# Reading a minibinder's interface with an EF-hand protein

The binder covers a mostly helical surface of an EF-hand domain-containing protein from Planktothrix, where hydrophobic side chains lie among polar and charged ones. Every structure and outcome here comes from computation rather than experiment.

Target sequence: MALTELQKRKFKVAFDSQDNDGSGVLTQKDFDALRAKMQAVFPVTKKLKALLENQWNALQSSIDSNKDGNVTIEEWYEYLDGIVHDEKRFEDYIQQTADSLLECLDTSKDKTISKAEYLKFSRAVGVEAGDANAAFEQLDKSGDGSISIDELKENIKDFYLTEDENAPGNWLFGKF

Starting binder, 64 residues with two helices: NKEEDKKLFKQLFFLLLRIMMFISLTKEKMKKEGITKENEKTLKDNIELAEIVKKVMKKLIEKQ

The two are predicted to dock like this:
């Protein structure tokens, strides 16, 4: 199967976010830079370096087909194409991602995301306030002022799968 | 500075997505191939990294 042009644009945003030096490939240096930025925000242990290195090694082992120590955008696309088309693994991945995001956003611990919580997340991601408000109104189908975990899962699925350029999930992770 | 914080948050968000992918993959390997020292360690390490990433993301959200 193949990725659509919309999917490629969105997945390139993810790739570019990891490419700290703008080299067009992902390397070990990108994760060293990330560690330094994380340590500036939160006191982290010595284990962080090893954990990030292990994550990089796992990524590289999965997708670096020419074994040159670099991950190209083409290798990135092939990796994601495999994931979004493995239906059982993708559903489990969506559930775990939604649970993790809910943990970050749901300060009231009621298993929903209030408008205020969503807007704080949107500001942290860098989504324009007008776009965030519009997206929230579309996601809050019940009109009760909160997003359920099921609605969050749907939005995450839309980021990966939708062919509708107007779906709110397209900009949950920033404009592309 | 706020622009660097937004860049970092976006980096962490996409890293978290990737960590969740590897957790899901590792769990499937365990079900199909059995539990090994290697896949137990991989799962544990990814769970621990996800916790650290979430803590930093929460701090960045709190600044908003």
């Amino acid at each position: 199967m193949a990725l659509t042009e919309l999917q490629k644009r969105k997945f390139k945003v993810a790739f570019d976010s990891q490419d700290n030096d703008g080299s067009g490939v992902l390397t070990q240096k990108d994760f060293d830079a990330l560690r330094a930025k994380m340590q500036a925000v939160f006191p982290v242990t010595k284990k962080l370096k090893a954990l990030l290195e292990n994550q990089w090694n796992a990524l590289q082992s999965s997708i670096d087909s020419n074994k040159d120590g670099n991950v190209t955008i083409e290798e990135w696309y092939e990796y994601l194409d495999g994931i979004v088309h493995d239906e059982k693994r993708f559903e489990d991945y969506i559930q775990q991602t939604a649970d993790s995001l809910l943990e970050c956003l749901d300060t009231s611990k009621d298993k929903t995301i209030s408008k205020a919580e969503y807007l704080k997340f949107s500001r942290a991601v860098g989504v324009e306030a007008g776009d965030a408000n519009a997206a929230f109104e579309q996601l809050d189908k019940s009109g009760d002022g909160s997003i359920s975990i099921d609605e969050l899962k749907e939005n995450i699925k839309d980021f990966y799968l939708t062919e509708d350029e107007n779906a709110p999930g397209n900009w949950l992770f920033g404009k592309f | 500075n706020k622009e660097e914080d937004k860049k970092l948050f976006k980096q962490l968000f996409f890293l978290l997505l990737r960590i969740m992918m590897f957790i899901s993959l590792t769990k499937e390997k365990m079900k199909k191939e059995g539990i090994t020292k290697e896949n137990e360690k991989t799962l544990k390490d990814n769970i621990e990294l996800a916790e650290i990433v979430k803590k930093v993301m929460k701090k960045l959200i709190e600044k908003q």

Each mutant is made from the current lead, initially the starting binder, and its edits carry forward only if it improves on that lead.

## 1. L8→D and Q11→H

In the binder's first helix, L8 touches target K37, while Q11 hydrogen-bonds to target S17, Q18 and N20. What do L8→D and Q11→H do?

The pair is predicted to be harmless, leaving the design about level. D8 forms a salt bridge with K37, perhaps offsetting the hydrogen bonds that H11 lacks.

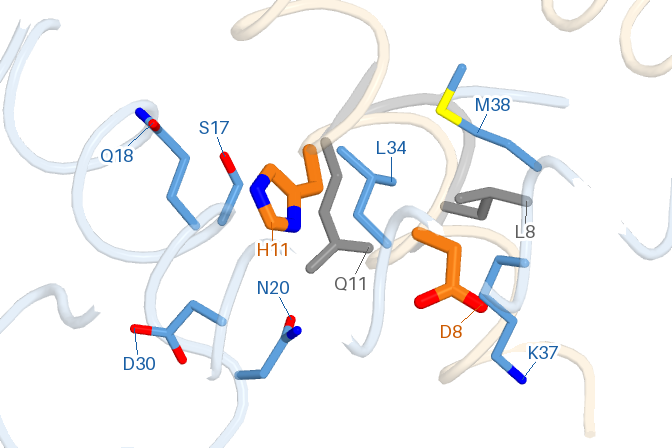
L8→D and Q11→H near target S17, Q18 and K37, with old side chains gray, new ones orange and target residues blue. In every panel, a dashed line is a polar contact in that particular model; only those that persist from model to model count as bonds in the text.

## 2. F13→Y and I19→T

Binder F13 lies against target L101, F121 and F173, and I19 grazes target Q55. How do F13→Y and I19→T fare?

The prediction is no real change. Y13 loses F121 while T19 hydrogen-bonds to Q55, possibly an even trade.

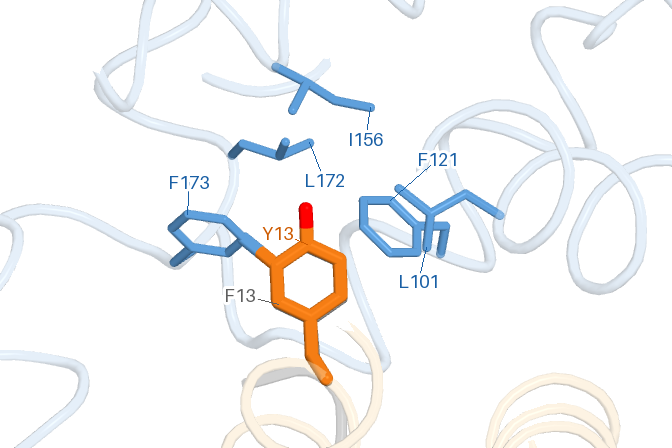
F13→Y beside target L101, F121 and F173.

## 3. F13→Y and Q64→E

The binder's terminal Q64 touches target K120, R123 and A124. What if Q64→E accompanies F13→Y in its hydrophobic patch?

This mutant is computed to be harmless. Y13 exchanges target F121 for L172, and E64 loses K120 but forms a salt bridge with R123, which may be worth little at a chain end.

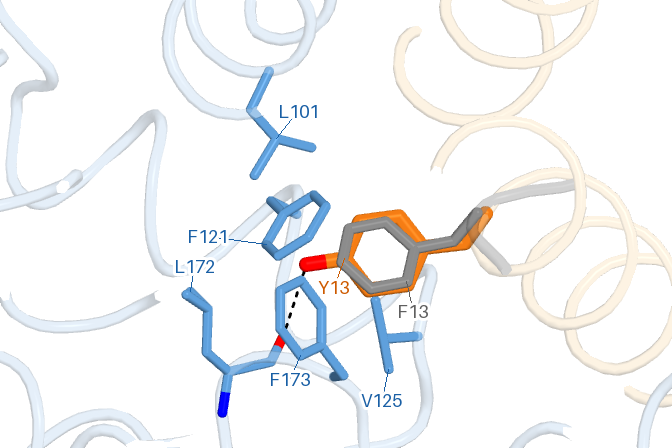
F13→Y among target L101, F121, L172 and F173.

## 4. L49→M and K59→F

On the binder's second helix, L49 meets target L51, L52 and Q55, and K59 meets target V41. What follows from L49→M and K59→F?

Their predicted effect is neutral. M49 adds target L48 and F59 adds target F42, but neighboring binder residues lose contacts, so packing seems merely redistributed.

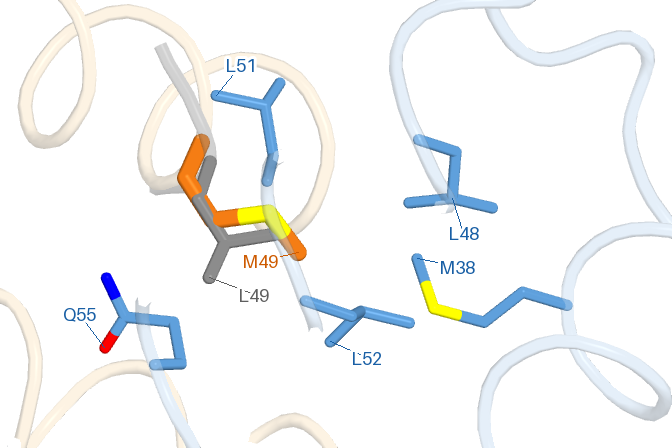
L49→M near target L48, L51, L52 and Q55.

## 5. R18→I and K59→L

Binder R18 rests on target F31 and L59, and binder K59 on target V41. Does removing their charges with R18→I and K59→L matter?

Doing so is predicted to be harmless. I18 keeps target L59, and the new leucine shifts to target F42. Binder L15 picks up F31, which may compensate.

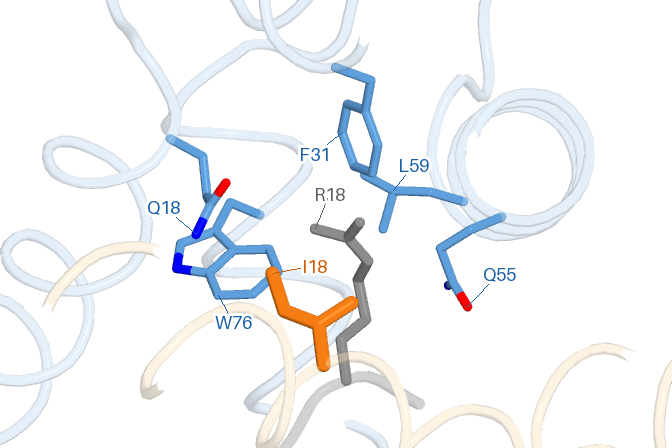
R18→I with target F31, L59 and W76.

## 6. L25→F and E48→M

Binder L25 touches target R89, and E48 forms a salt bridge with target K47. What comes of L25→F and E48→M?

The modelled result is about even. F25 reaches target I83 and M48 lies against target K47 and L51, so added packing may balance the lost bridge.

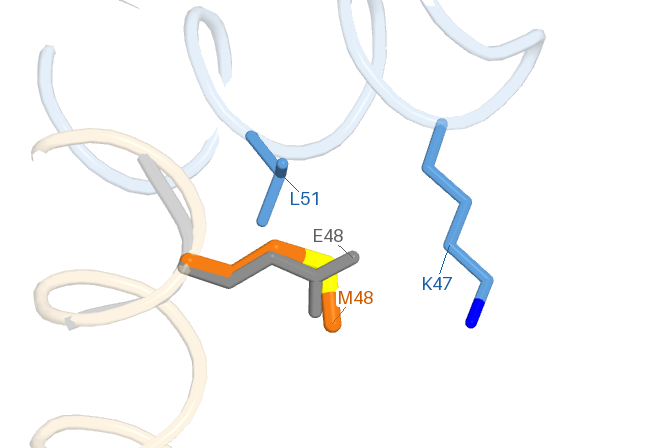
E48→M beside target K47 and L51.

## 7. F9→I and F14→Y

Binder F9 contacts target F121, A124 and V125, while F14 contacts target V13, A14, S17 and F173. How does the design respond to F9→I and F14→Y?

Together they are predicted to be harmless. I9 gives up F121 and Y14 gives up F173, but their remaining contacts apparently suffice.

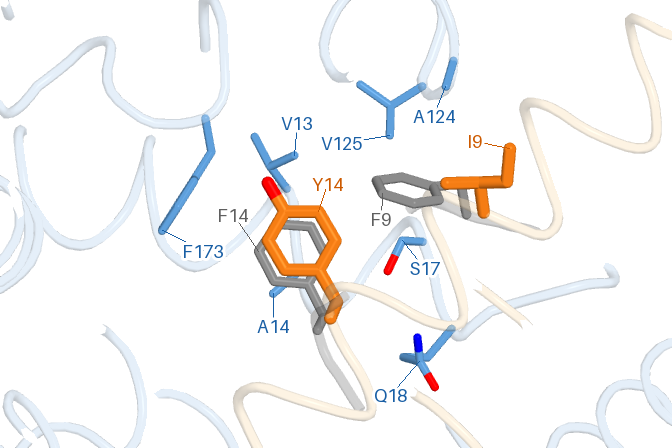
F9→I and F14→Y near target V13, A14, A124 and V125.

## 8. L17→P and M20→H

Binder L17 sits against target T97 and F173, and M20 against target Y93 and Q96. What happens with L17→P and M20→H?

Little changes in the prediction. P17 touches Y93 and T97, and H20 keeps only Q96. Proline usually strains a helix, and the contacts do not explain this tolerance.

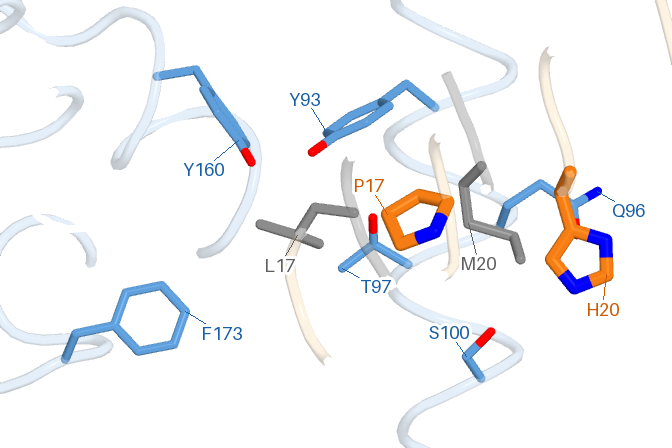
L17→P and M20→H by target Y93, Q96 and T97.

## 9. F13→A and L15→F

Binder F13 nestles among target L101, F121 and F173, whereas L15 only skims the target near L34. What is the effect of F13→A with L15→F?

The combination is computed to be harmless. A13 retains only F173, but F15 engages target F31, L34, L52 and Q55. One ring's gain plausibly covers the other's loss.

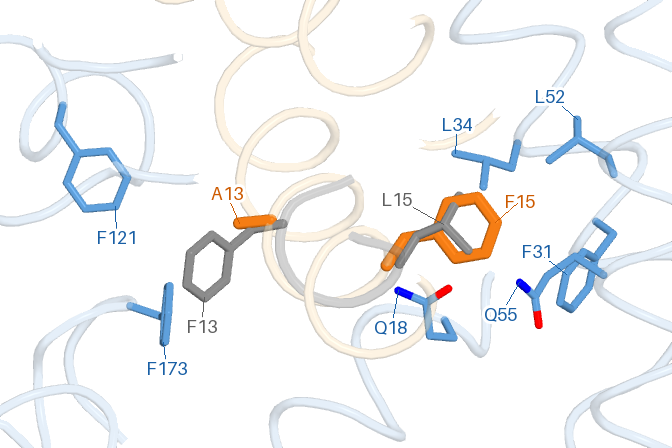
F13→A and L15→F with target F31, L34, F121 and F173.

## 10. F14→Y and F22→E

Binder F14 lies on the patch around target A14, and F22 covers target A58, L59 and S62. Where do F14→Y and F22→E leave the design?

This mutant is predicted to be helpful and becomes the current lead. Y14 touches target V13 and A14, E22 hydrogen-bonds to target Y79, and binder R18 gains a hydrogen bond to target Q55. Glutamate may suit the nearby hydroxyl better than a ring does, though neither edit is tested alone.

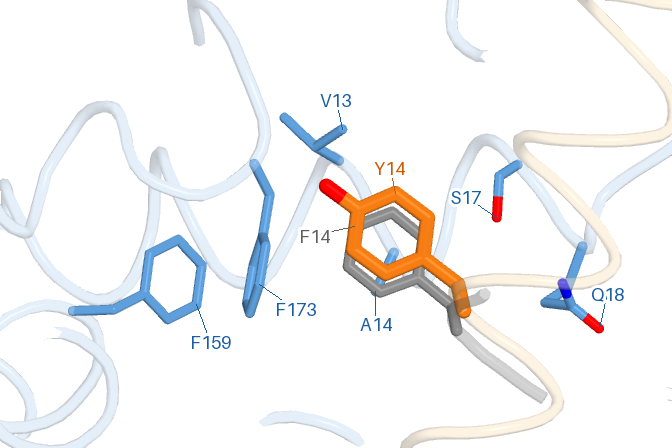
F14→Y near target V13, A14, S17 and F173.

## 11. R18→I and L49→Q

Binder R18 now hydrogen-bonds to target Q18 and Q55, while L49 touches target L51, L52 and Q55. What do R18→I and L49→Q bring?

The predicted outcome is neutral. I18 cannot make those bonds but still contacts target L59 and W76, and Q49 bonds to the L51 backbone, perhaps making up the difference.

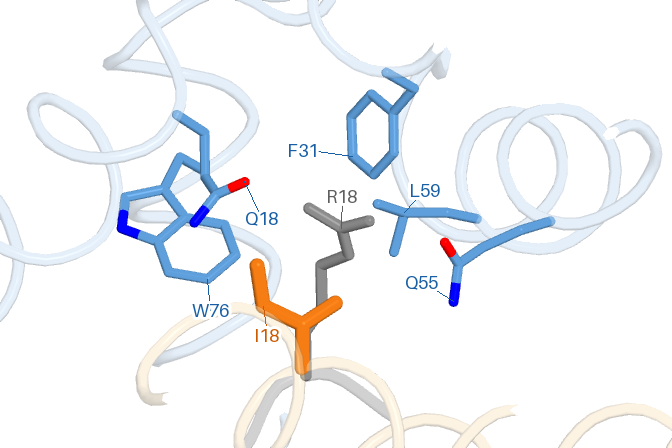
R18→I among target Q18, Q55, L59 and W76.

## 12. I23→V and E28→R

Binder I23 brushes target Q96, and E28 sits near the similarly negative target D86. How do I23→V and E28→R turn out?

They are predicted to be harmless, without a gain. V23 settles against Q96, while R28 bridges to D86 and touches target K88 and R89, whose positive charges may cancel the benefit.

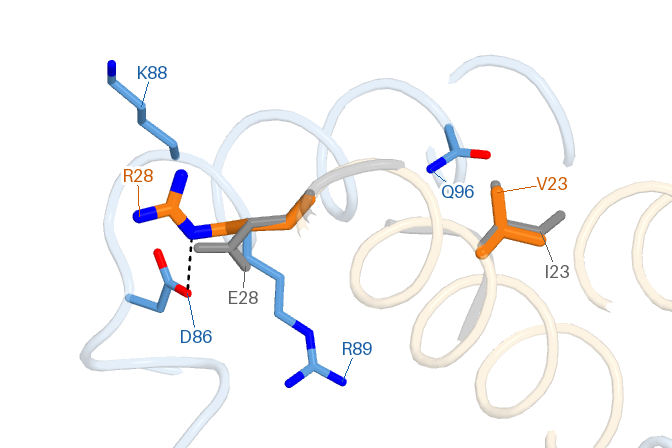
I23→V and E28→R by target D86, K88, R89 and Q96.

## 13. D45→N and L49→A

Binder D45 hydrogen-bonds to target N54, and L49 leans on target L51, L52 and Q55. What results from D45→N and L49→A?

The design holds level in the prediction. A49 loses nearly all contact, but N45 keeps the N54 bond and adds one to the L51 backbone, which may compensate.

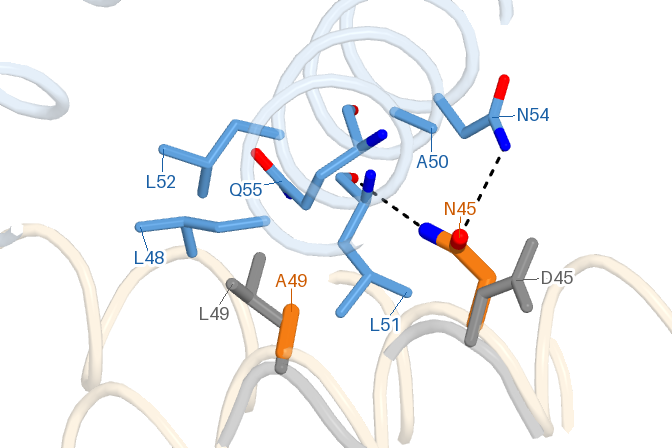
D45→N and L49→A near target L51, L52, N54 and Q55.

## 14. K27→L and K58→I

Binder K27 and K58 form salt bridges with target D92 and E103, respectively. What do K27→L and K58→I do?

The pair is predicted to be harmful and is dropped. L27 only grazes target Q96, and I58 touches just target C104. Losing the charge pairs is the likely cost, though their shares cannot be separated.

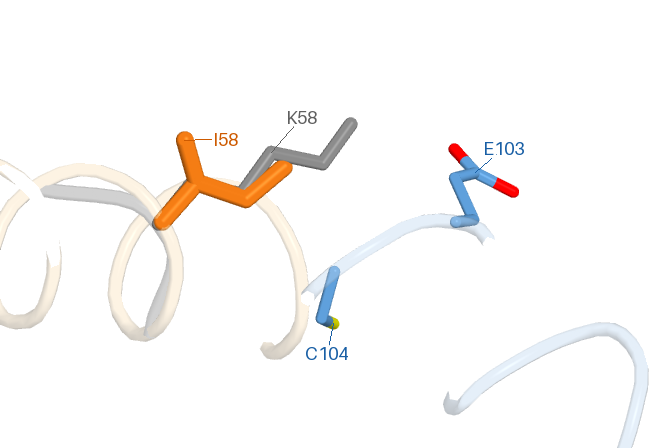
K58→I beside target E103 and C104.

## 15. M20→L and E28→Q

Binder M20 rests on target Y93 and Q96, and E28 still faces target D86. How do M20→L and E28→Q fare?

Predicted to be helpful, both edits join the current lead. L20 adds target T97, and Q28 replaces charge repulsion with a hydrogen bond to D86. Since E28→R also removes that repulsion without a gain, leucine's fit or glutamine's neutrality may be what matters.

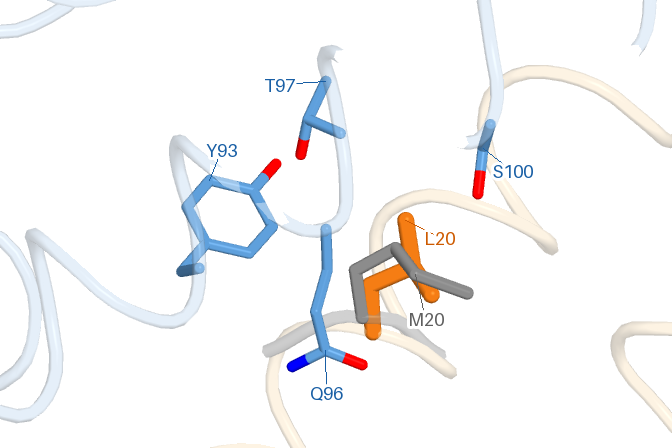
M20→L with target Y93, Q96 and T97.

## 16. I19→V and L25→I

In the current lead, I19 contacts target Q55 and L25 contacts target R89. What follows from I19→V and L25→I?

These edits are computed to be harmless. V19 keeps Q55 and I25 adds target Y79 and I83, but hydrogen bonds shift or vanish elsewhere, possibly erasing any advantage.

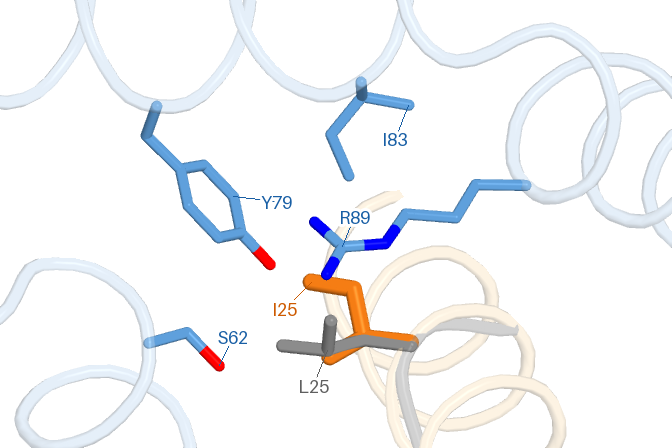
L25→I near target Y79, I83 and R89.

## 17. K27→R and N46→F

Binder K27 pairs with target D92, and N46 scarcely reaches target Q55. What happens with K27→R and N46→F?

No real change is predicted. R27 preserves the salt bridge, and F46 spreads over target Q55, A58 and L59. Binder R18 loses its bond to Q55, which may offset the new packing.

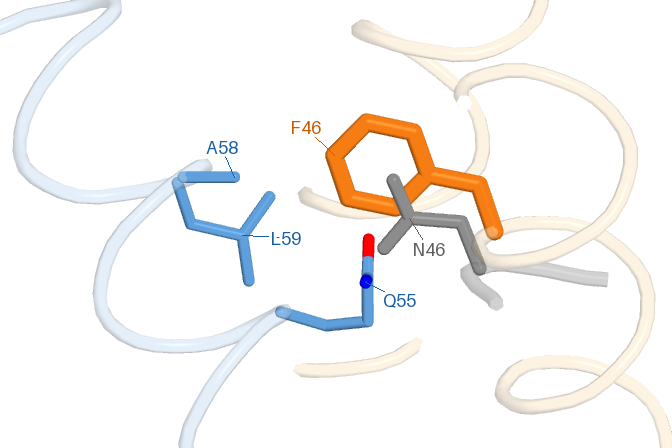
N46→F beside target Q55, A58 and L59.

## 18. Q11→V and L16→W

Binder Q11 makes a backbone hydrogen bond to target Q18, and L16 lightly touches target S100. What comes of Q11→V and L16→W?

This mutant is predicted to be very harmful and is discarded. V11 contacts target S17 and L34, and W16 presses on target S100, L101 and C104. Because the mutant carrying Q11→H tolerates losing glutamine, crowding by tryptophan is a plausible cause, but valine's poor fit in helices could contribute.

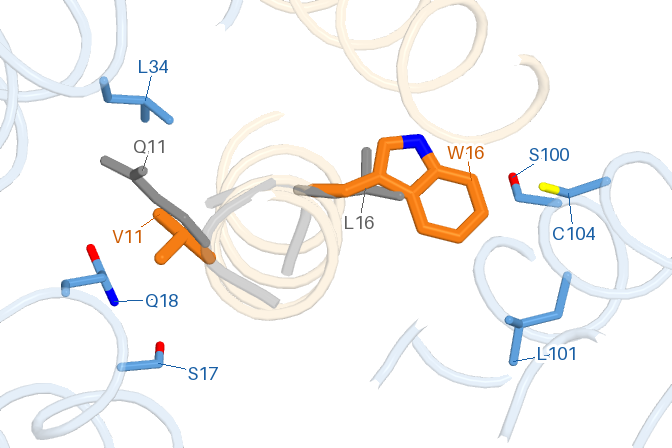
Q11→V and L16→W near target S17, L34, S100, L101 and C104.

## What the target wants

The best design is mutant 15, which carries F14→Y, M20→L, F22→E and E28→Q. It is predicted to be far better than the start, with a confidently modelled interface.

Final sequence: NKEEDKKLFKQLFYLLLRILMEISLTKQKMKKEGITKENEKTLKDNIELAEIVKKVMKKLIEKQ

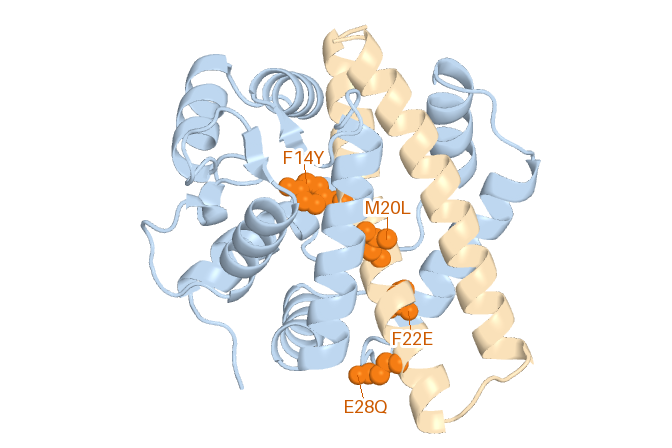
The final complex, with the target pale blue, the binder pale orange and changed side chains as orange spheres.

The predictions favor a hydrophobic face on both binder helices. F9 and F13 cover target F121, Y14 lies on target V13 and A14, and L20 and M21 meet target Y93. On the second helix, L49, I52, V56 and L60 line the target's stretch from M38 to L52. Smaller side chains pass at binder positions 13 and 49, at least alongside edits that add contacts.

Around that face, the predictions favor matched polar groups: binder E22 toward target S62 and Y79, a neutral Q28 toward target D86, and positive residues at binder positions 27 and 58 near target D92 and E103. They disfavor making both of those lysines hydrophobic and, most strongly, combining valine at binder position 11 with tryptophan at 16. Extra hydrophobic contact alone brings no dependable predicted gain.